The surface this nanobody came to cover was mostly helical, with a few loops and a little strand at its edges, and it mixed hydrophobic side chains with charged ones. It belonged to the BTB/POZ domain-containing protein At4g08455 from Arabidopsis thaliana.

The target sequence: MRCISCREEYLPRNAGTCKECYVEAGETEEELKREIDDLKAKVAFLRLSSSLDHGTSSTSRSFTDVVLIASEDNAGSPPIPAHKSVLVSRSPVFKAMLENEMEESLSGTIKISDVSYDALRTFVYYLYTAEACLDEQMACDLLVMSEKYQVKHLKSYCERFLVTKLSPDNSLMTYAFAHQHNAKHVLDAALSQIVENMDKLTKREEYMELVEKDPRLIVEIYEAYLSKQVNTAAGGTSTSKTS

The starting nanobody: EVQLVESGGGLVQPGGSLRLSCAASGFTFSKYAMYWVRQAPGKGLEWVSEISWSGSYTKYPDSVKGRFTISRDNAKNTLYLQMNSLRPEDTAVYYCAAGSYKVRGWPTSEYFDYRGQGTLVTVSS

Predicted complex (target, then binder):
Amino acid sequence: MRCISCREEYLPRNAGTCKECYVEAGETEEELKREIDDLKAKVAFLRLSSSLDHGTSSTSRSFTDVVLIASEDNAGSPPIPAHKSVLVSRSPVFKAMLENEMEESLSGTIKISDVSYDALRTFVYYLYTAEACLDEQMACDLLVMSEKYQVKHLKSYCERFLVTKLSPDNSLMTYAFAHQHNAKHVLDAALSQIVENMDKLTKREEYMELVEKDPRLIVEIYEAYLSKQVNTAAGGTSTSKTS
Amino acid sequence: EVQLVESGGGLVQPGGSLRLSCAASGFTFSKYAMYWVRQAPGKGLEWVSEISWSGSYTKYPDSVKGRFTISRDNAKNTLYLQMNSLRPEDTAVYYCAAGSYKVRGWPTSEYFDYRGQGTLVTVSS
């Protein structure tokens, strides 16, 4: 077996690296650890957590100038105070809304429908910190919000999370979701899962339901399957892509 | 006639458990995503759980995650909700519902094709 780094030959099926490449990899690892620690220190310095905490006081000493409201809660969810400068810097949609003297700019209130208080709070927290505590539901909710408010960094973050949760069992539904919300990374990963398990998934009830409800998605799945079969059999020459 | 009939509600002490059932008839149960939603007195509908038509995908809001488990038996046309570690705030009328195969977003009554009459769950000492 050859060393995976330098391609020098040694015993097959033992470790994939020779002694010299192993030492060099160790030195590279230590350099990367130091770089990570330095970046963490820079992030800690730059983080706006104290602004988001609003000093734990009930007053406006944090100089917030806008509130966001999840407007469909009958119980009256708490307003989420924020800074226009943060919203504008993270979202072109908030920039257009708040800089062009729209109703929200004048009133200082942004009402957001069809979102839970927890999702809105997590979304705002992400705009300040680039962090969110995700589960599958929160990642879907934040992906939808990130598309609506054009927060590309958050959309990518949610997509990476959903890809890590992808399995054959959820691939069809995840594909349909990603298609509807233009989530290309999730779409591609789900499509690969579907194609790899085509013989099992075409027997499931959810596949037949997709055939009935949106046959256009099924056409795309079969086109991907056929392209894989052609590439596997012909050694990489594929037919021309449709669309 | 499409029917969704919930059962298994009742009075339970905090920390207790209940299992709700929903018997479905009049439509092809295995072709529908199924939902549990609840309505506390004087409140709007709150989504509680979702399960895909095959049962392979489930969703829960944070308020019930880890305590509630949705399941289905397509051979018996029956939907289930196992509720553990019940709290007083779980007191509500629980409805089973059938809707679109779309799995994104929060289902509301406007998105359900069919909804049952509900079963009351009361959590109190």

Every structure and outcome here came from comparing computer predictions, with nothing measured. Residues are numbered sequentially along each chain, not by an antibody scheme.

The first step changed Trp53 to Ser and Ser54 to Glu in the binder's CDR2 loop. The starting design had no reliable placement on the target, so neither old residue had known partners. When it came to this pair, predicted binding stayed just as poor. The nanobody still found no definite site, and the start remained the working design.

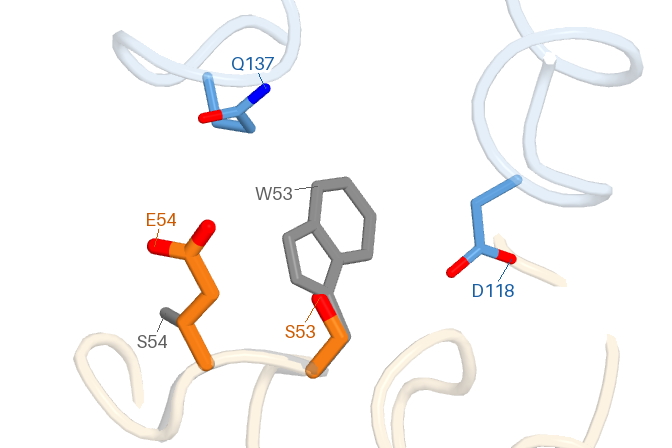
Trp53 to Ser and Ser54 to Glu, with the old binder laid onto the new pose, old side chains in gray, new ones in orange, and target Asp118 and Gln137 in blue. Dashes in these pictures mark polar contacts in a single prediction; a bond that most other predictions lack is treated as absent in the text.

The next step, from the same unplaced start, changed Trp53 to Gln, Ser54 to Asp and, in CDR3, Glu110 to Gln. All told, this variant was predicted to bind more strongly, and it became the working design. Gln53 rested against target Asp214, Asp54 grazed target Lys213 and Pro215, and Gln110 lay against target Asp114, Val115 and Asp141. Removing a negative charge beside two aspartates may have helped, though that edit was not tested alone.

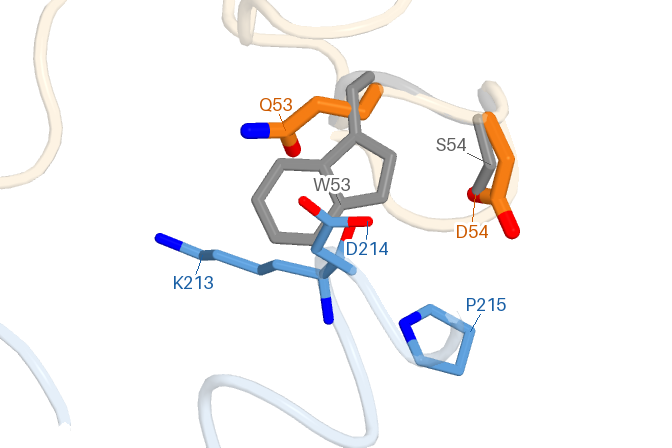
Trp53 to Gln and Ser54 to Asp, overlaid near target Lys213, Asp214 and Pro215.

Then came Gln53 to Ser, Asp54 to Ser and Gln110 to Glu at those same positions, plus Val103 to Pro and Trp106 to Phe in CDR3. Val103 had touched target Met173, Thr174 and Phe177, while Trp106 had covered a patch including target Glu136, Cys140 and Leu162. The model said these edits strengthened the interface, and all were kept.

The binder shifted. Ser53 hydrogen-bonded to target Asp214 and Arg216, Pro103 met target Cys140, and Phe106 moved toward target Met173 and Leu210. The binder's Lys102 and Arg104 formed salt bridges with target Asp141 and Glu136, respectively, while position 110 lost its contacts. Proline restricts the backbone and may have favored this arrangement, but the credit belonged to the set.

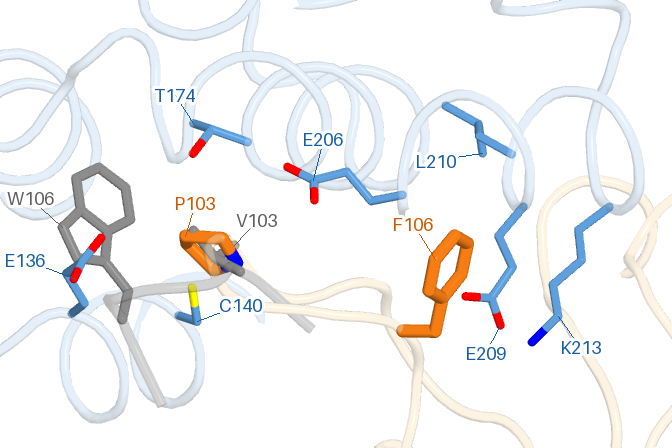
Trp106 to Phe and Val103 to Pro, overlaid among target residues including Glu136, Cys140, Leu210 and Lys213.

The following step combined Thr28 to Tyr, at a CDR1 position without steady contacts, with Pro103 to Val and Phe106 to Trp, replacing the residues on target Cys140 and around Leu210. When it came to this trio, predicted binding got far worse, and it was dropped. No trustworthy placement survived to explain why.

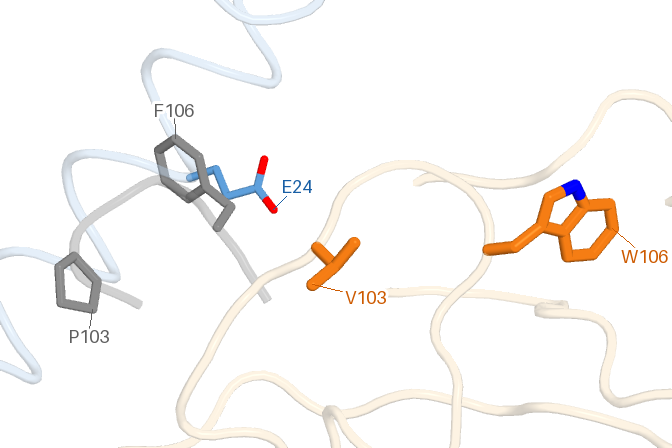
Phe106 to Trp and Pro103 to Val, overlaid with target Glu24 drawn.

Pro103 to Val and Phe106 to Trp were next paired with Gly99 to Lys in CDR3. The glycine's backbone had hydrogen-bonded to target Gln180. All told, the variant was expected to bind far more weakly and was set aside. It had no settled position. A long side chain may not have fit where glycine sat, but the companion edits could also have been responsible.

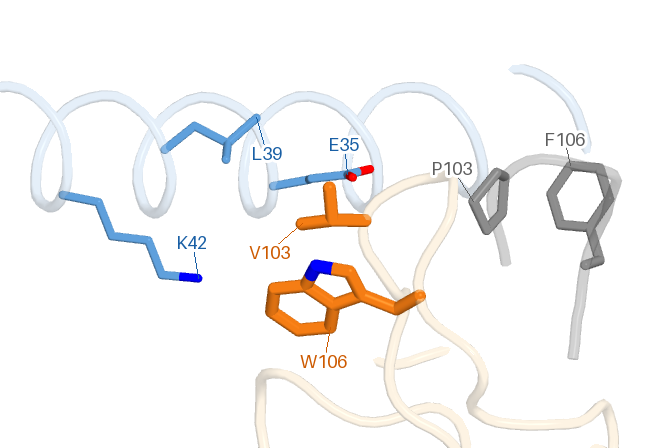
Pro103 to Val and Phe106 to Trp, overlaid near target Glu35, Leu39 and Lys42.

Another step changed Ser54 to Asp and Pro107 to Gly. Ser54 had brushed target Lys213 and Arg216, and Pro107, in CDR3, had no lasting partner. The model said the pair greatly weakened the interface, so neither was kept. The binder could no longer be placed reliably, a loss those sparse contacts did not explain.

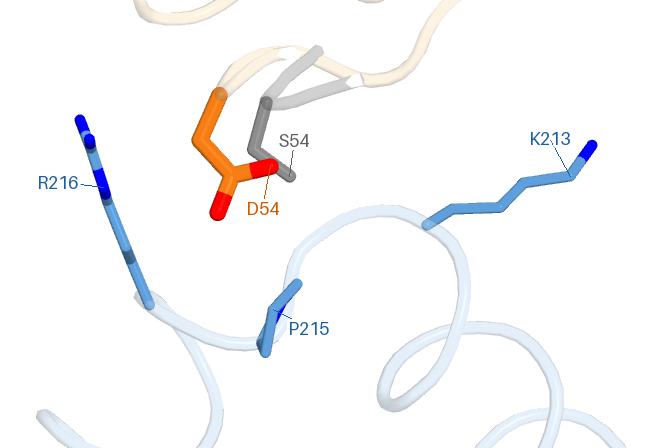
Ser54 to Asp beside target Lys213, Pro215 and Arg216.

Pro103 to Val and Phe106 to Trp then appeared with Asp113 to Gln, at a CDR3 position that had leaned on target Val144. With this combination, modelled binding got worse, and the working design stood. Val103 reached target Cys140, Thr174 and Phe177, and Trp106 hydrogen-bonded to target Glu209, but Gln113 made only glancing contacts. The salt bridge from binder Lys102 to target Asp141 disappeared, so losses elsewhere may have outweighed the local gains.

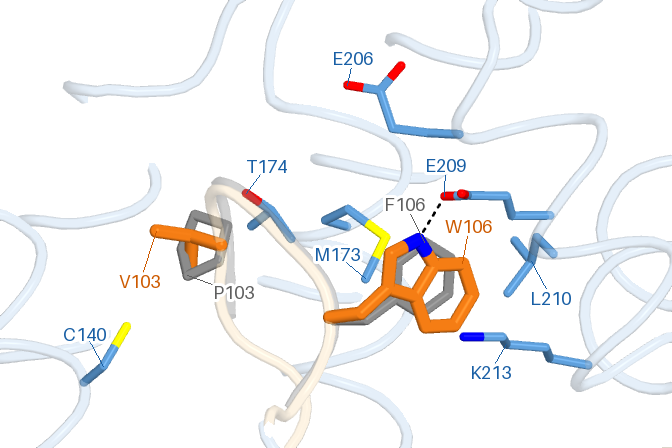
Phe106 to Trp and Pro103 to Val, with target residues including Cys140, Met173, Thr174 and Glu209.

Next came Phe27 to Tyr, Ser53 to Gln, Arg104 to Phe, Ser109 to Lys and Glu110 to Gln, spanning all three binding loops. Of these, only Ser53 and Arg104 had held steady contacts, the former with target Asp214 and Arg216, the latter with Glu136. All told, the variant bound more strongly in the prediction and became the working design.

Phe104 spread over target Glu136, Cys140, Leu162, Lys165 and Asn170, and Gln53 made a backbone hydrogen bond with target Lys213. Binder Tyr101 also settled against target Asp214 and Leu217. An aromatic ring plausibly suited the partly hydrophobic patch better than arginine had, although no variant isolated that edit.

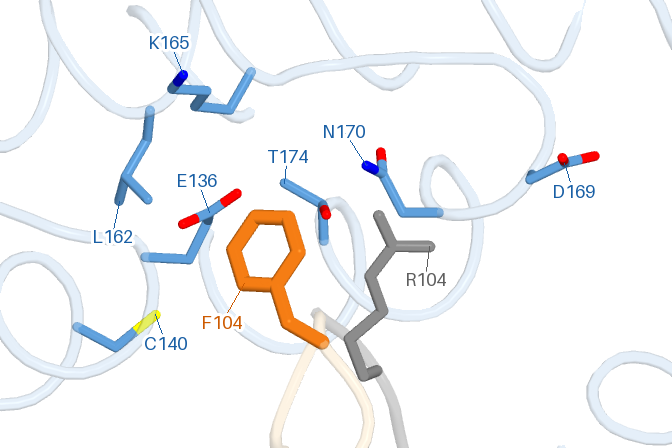
Arg104 to Phe among target residues including Glu136, Cys140, Leu162, Lys165 and Asn170.

Gly105 to Pro altered a CDR3 residue with no regular target partner. The model said it left the interface about as strong as before, and it was not kept. Proline made no steady contact either, suggesting that the loop simply tolerated a stiffer backbone there.

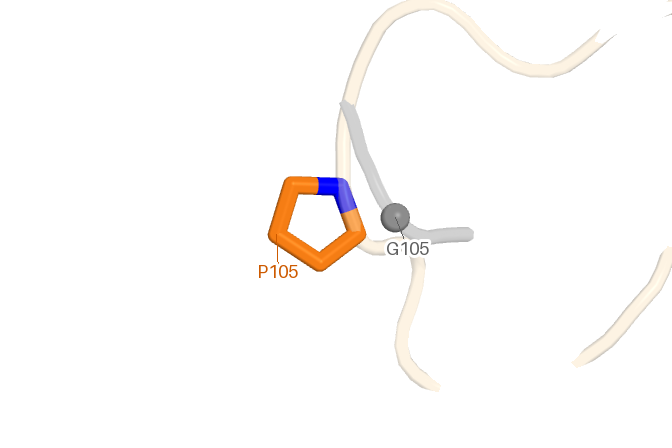
Gly105 to Pro, with no target residue close enough to draw.

Ser30 to Glu changed a CDR1 residue that had skimmed target Arg216. When it came to this edit, predicted binding got worse, so serine stayed. Glu30 did form a salt bridge with that arginine, and the contacts did not explain the decline. In general, an exposed ion pair may barely repay the cost of shedding water.

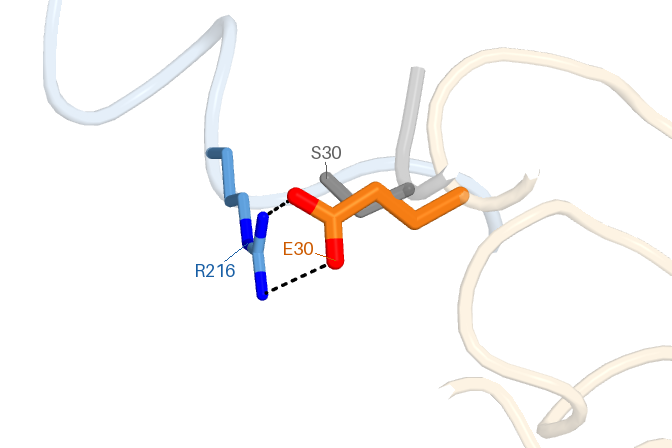
Ser30 to Glu beside target Arg216.

Lys102 to Arg, Gly105 to Pro and Phe106 to Lys came together in CDR3. By then, Lys102 only grazed target Met173, Gly105 had no steady partner, and Phe106 lay on target Glu136, Gln137 and Cys140. All told, this variant was predicted to bind more strongly, and all three edits were carried forward.

Arg102 bridged to target Asp141 and pressed against Cys140 and Phe177, while Lys106 touched target Gln137. Arginine's flat, charged end can both pair with an acid and pack on a ring, making it a plausible contributor. Pro105 had changed little alone, but the other two edits were never separated.

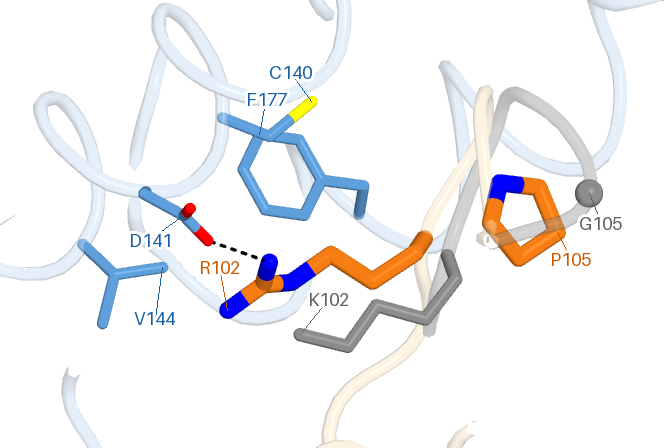
Lys102 to Arg and Gly105 to Pro, with target Cys140, Asp141, Val144 and Phe177.

Pro103 to Phe and Phe104 to Tyr followed. Pro103 had nestled among target Cys140, Met173, Thr174 and Phe177, and Phe104 against target Glu136 and Asn170. The model said the pair weakened the interface severely, and both were discarded. Phe103 reached target Glu136 but lacked the Phe177 contact, while Tyr104 moved to hydrogen-bond with target Gln137. The bulkier residue at 103 may have displaced its neighbor.

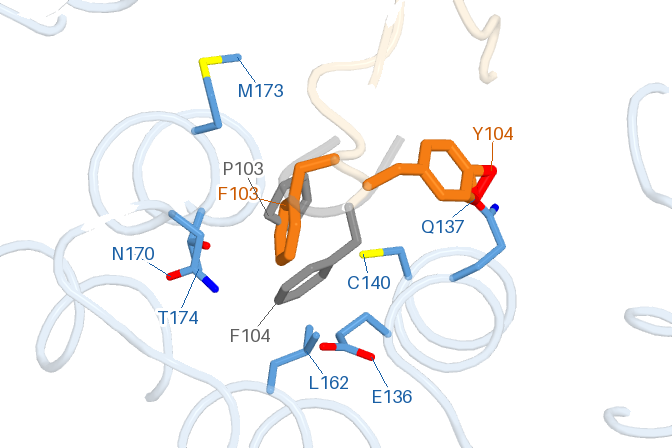
Pro103 to Phe and Phe104 to Tyr, with target residues including Glu136, Gln137, Cys140 and Met173.

Gln53 to His replaced a CDR2 residue that had touched and hydrogen-bonded to target Asp214. For this edit, computed binding got worse, so glutamine stayed. Histidine kept both interactions, but binder Ser52 and Tyr101 lost their packing against target Lys213 and Asp214, respectively. The rigid ring perhaps accommodated those neighbors less well.

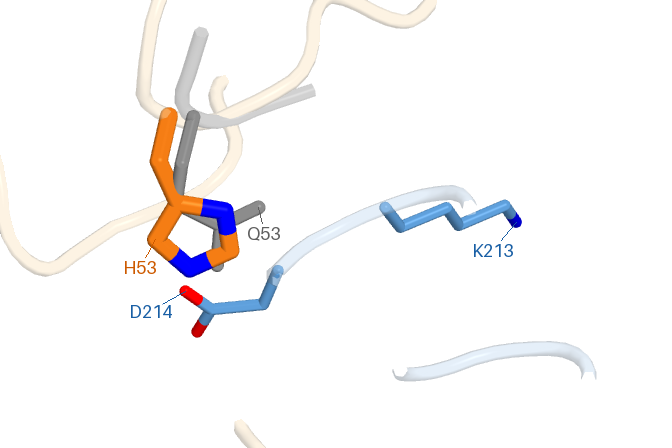
Gln53 to His beside target Lys213 and Asp214.

Ser54 to Asp and Pro107 to Gly were then tried on this working design, where neither old residue held a steady contact. All told, the variant was predicted to bind about the same and was not adopted. Asp54 merely brushed target Pro215, and Gly107 stayed unengaged. The same pair had been very damaging earlier, so its effect apparently depended on the surrounding sequence.

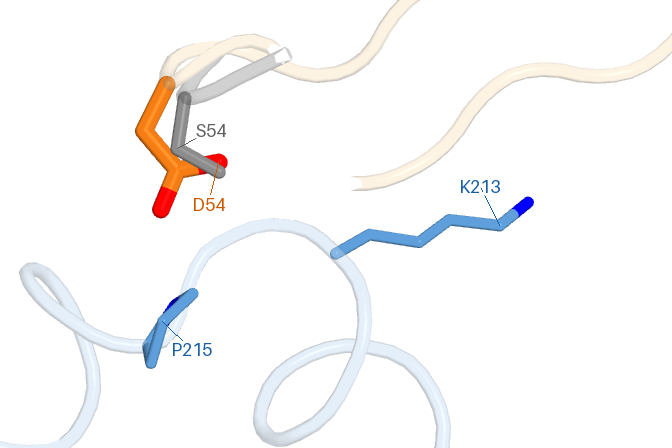
Ser54 to Asp near target Lys213 and Pro215.

The best design overall was the one that gained Arg102, Pro105 and Lys106. It had a confidently modelled interface and far better predicted binding than the start.

Its sequence: EVQLVESGGGLVQPGGSLRLSCAASGYTFSKYAMYWVRQAPGKGLEWVSEISQSGSYTKYPDSVKGRFTISRDNAKNTLYLQMNSLRPEDTAVYYCAAGSYRPFPKPTKQYFDYRGQGTLVTVSS

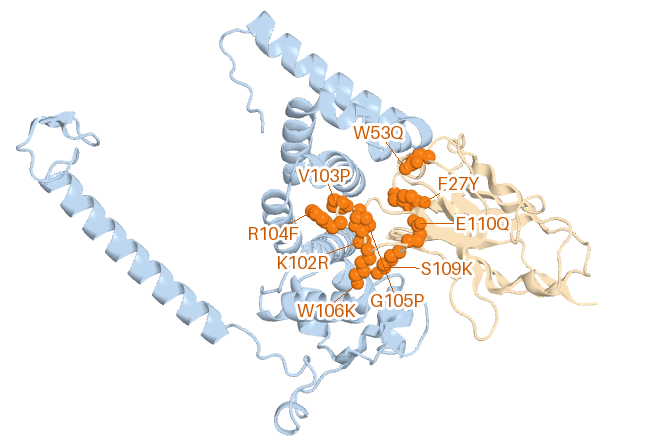
The whole final complex, with the target in pale blue, the binder in pale orange and side chains that differ from the start as orange spheres.

Against this target, the predictions favored an interface carried by CDR3. Binder Tyr101, never edited, lay against target Met173, Ala176, Phe177 and Leu210 and hydrogen-bonded to Asp214. Beside it, the favored residues were arginine at 102 for target Asp141, compact proline at 103 against target Cys140 and Phe177, and phenylalanine at 104 by target Glu136 and Asn170.

Polar contacts surrounded that core. Binder Gln53 hydrogen-bonded to target Asp214, as did the Gly99 backbone to target Gln180. Binder Glu50, Lys109 and Arg115 met opposite charges on target Lys213, Glu72 and Asp114, respectively.

The predictions disfavored histidine at 53, glutamate at 30, phenylalanine at 103 paired with tyrosine at 104, and every combination that restored Val103 with Trp106. They favored keeping the CDR3 packing intact over adding an isolated hydrogen bond or salt bridge.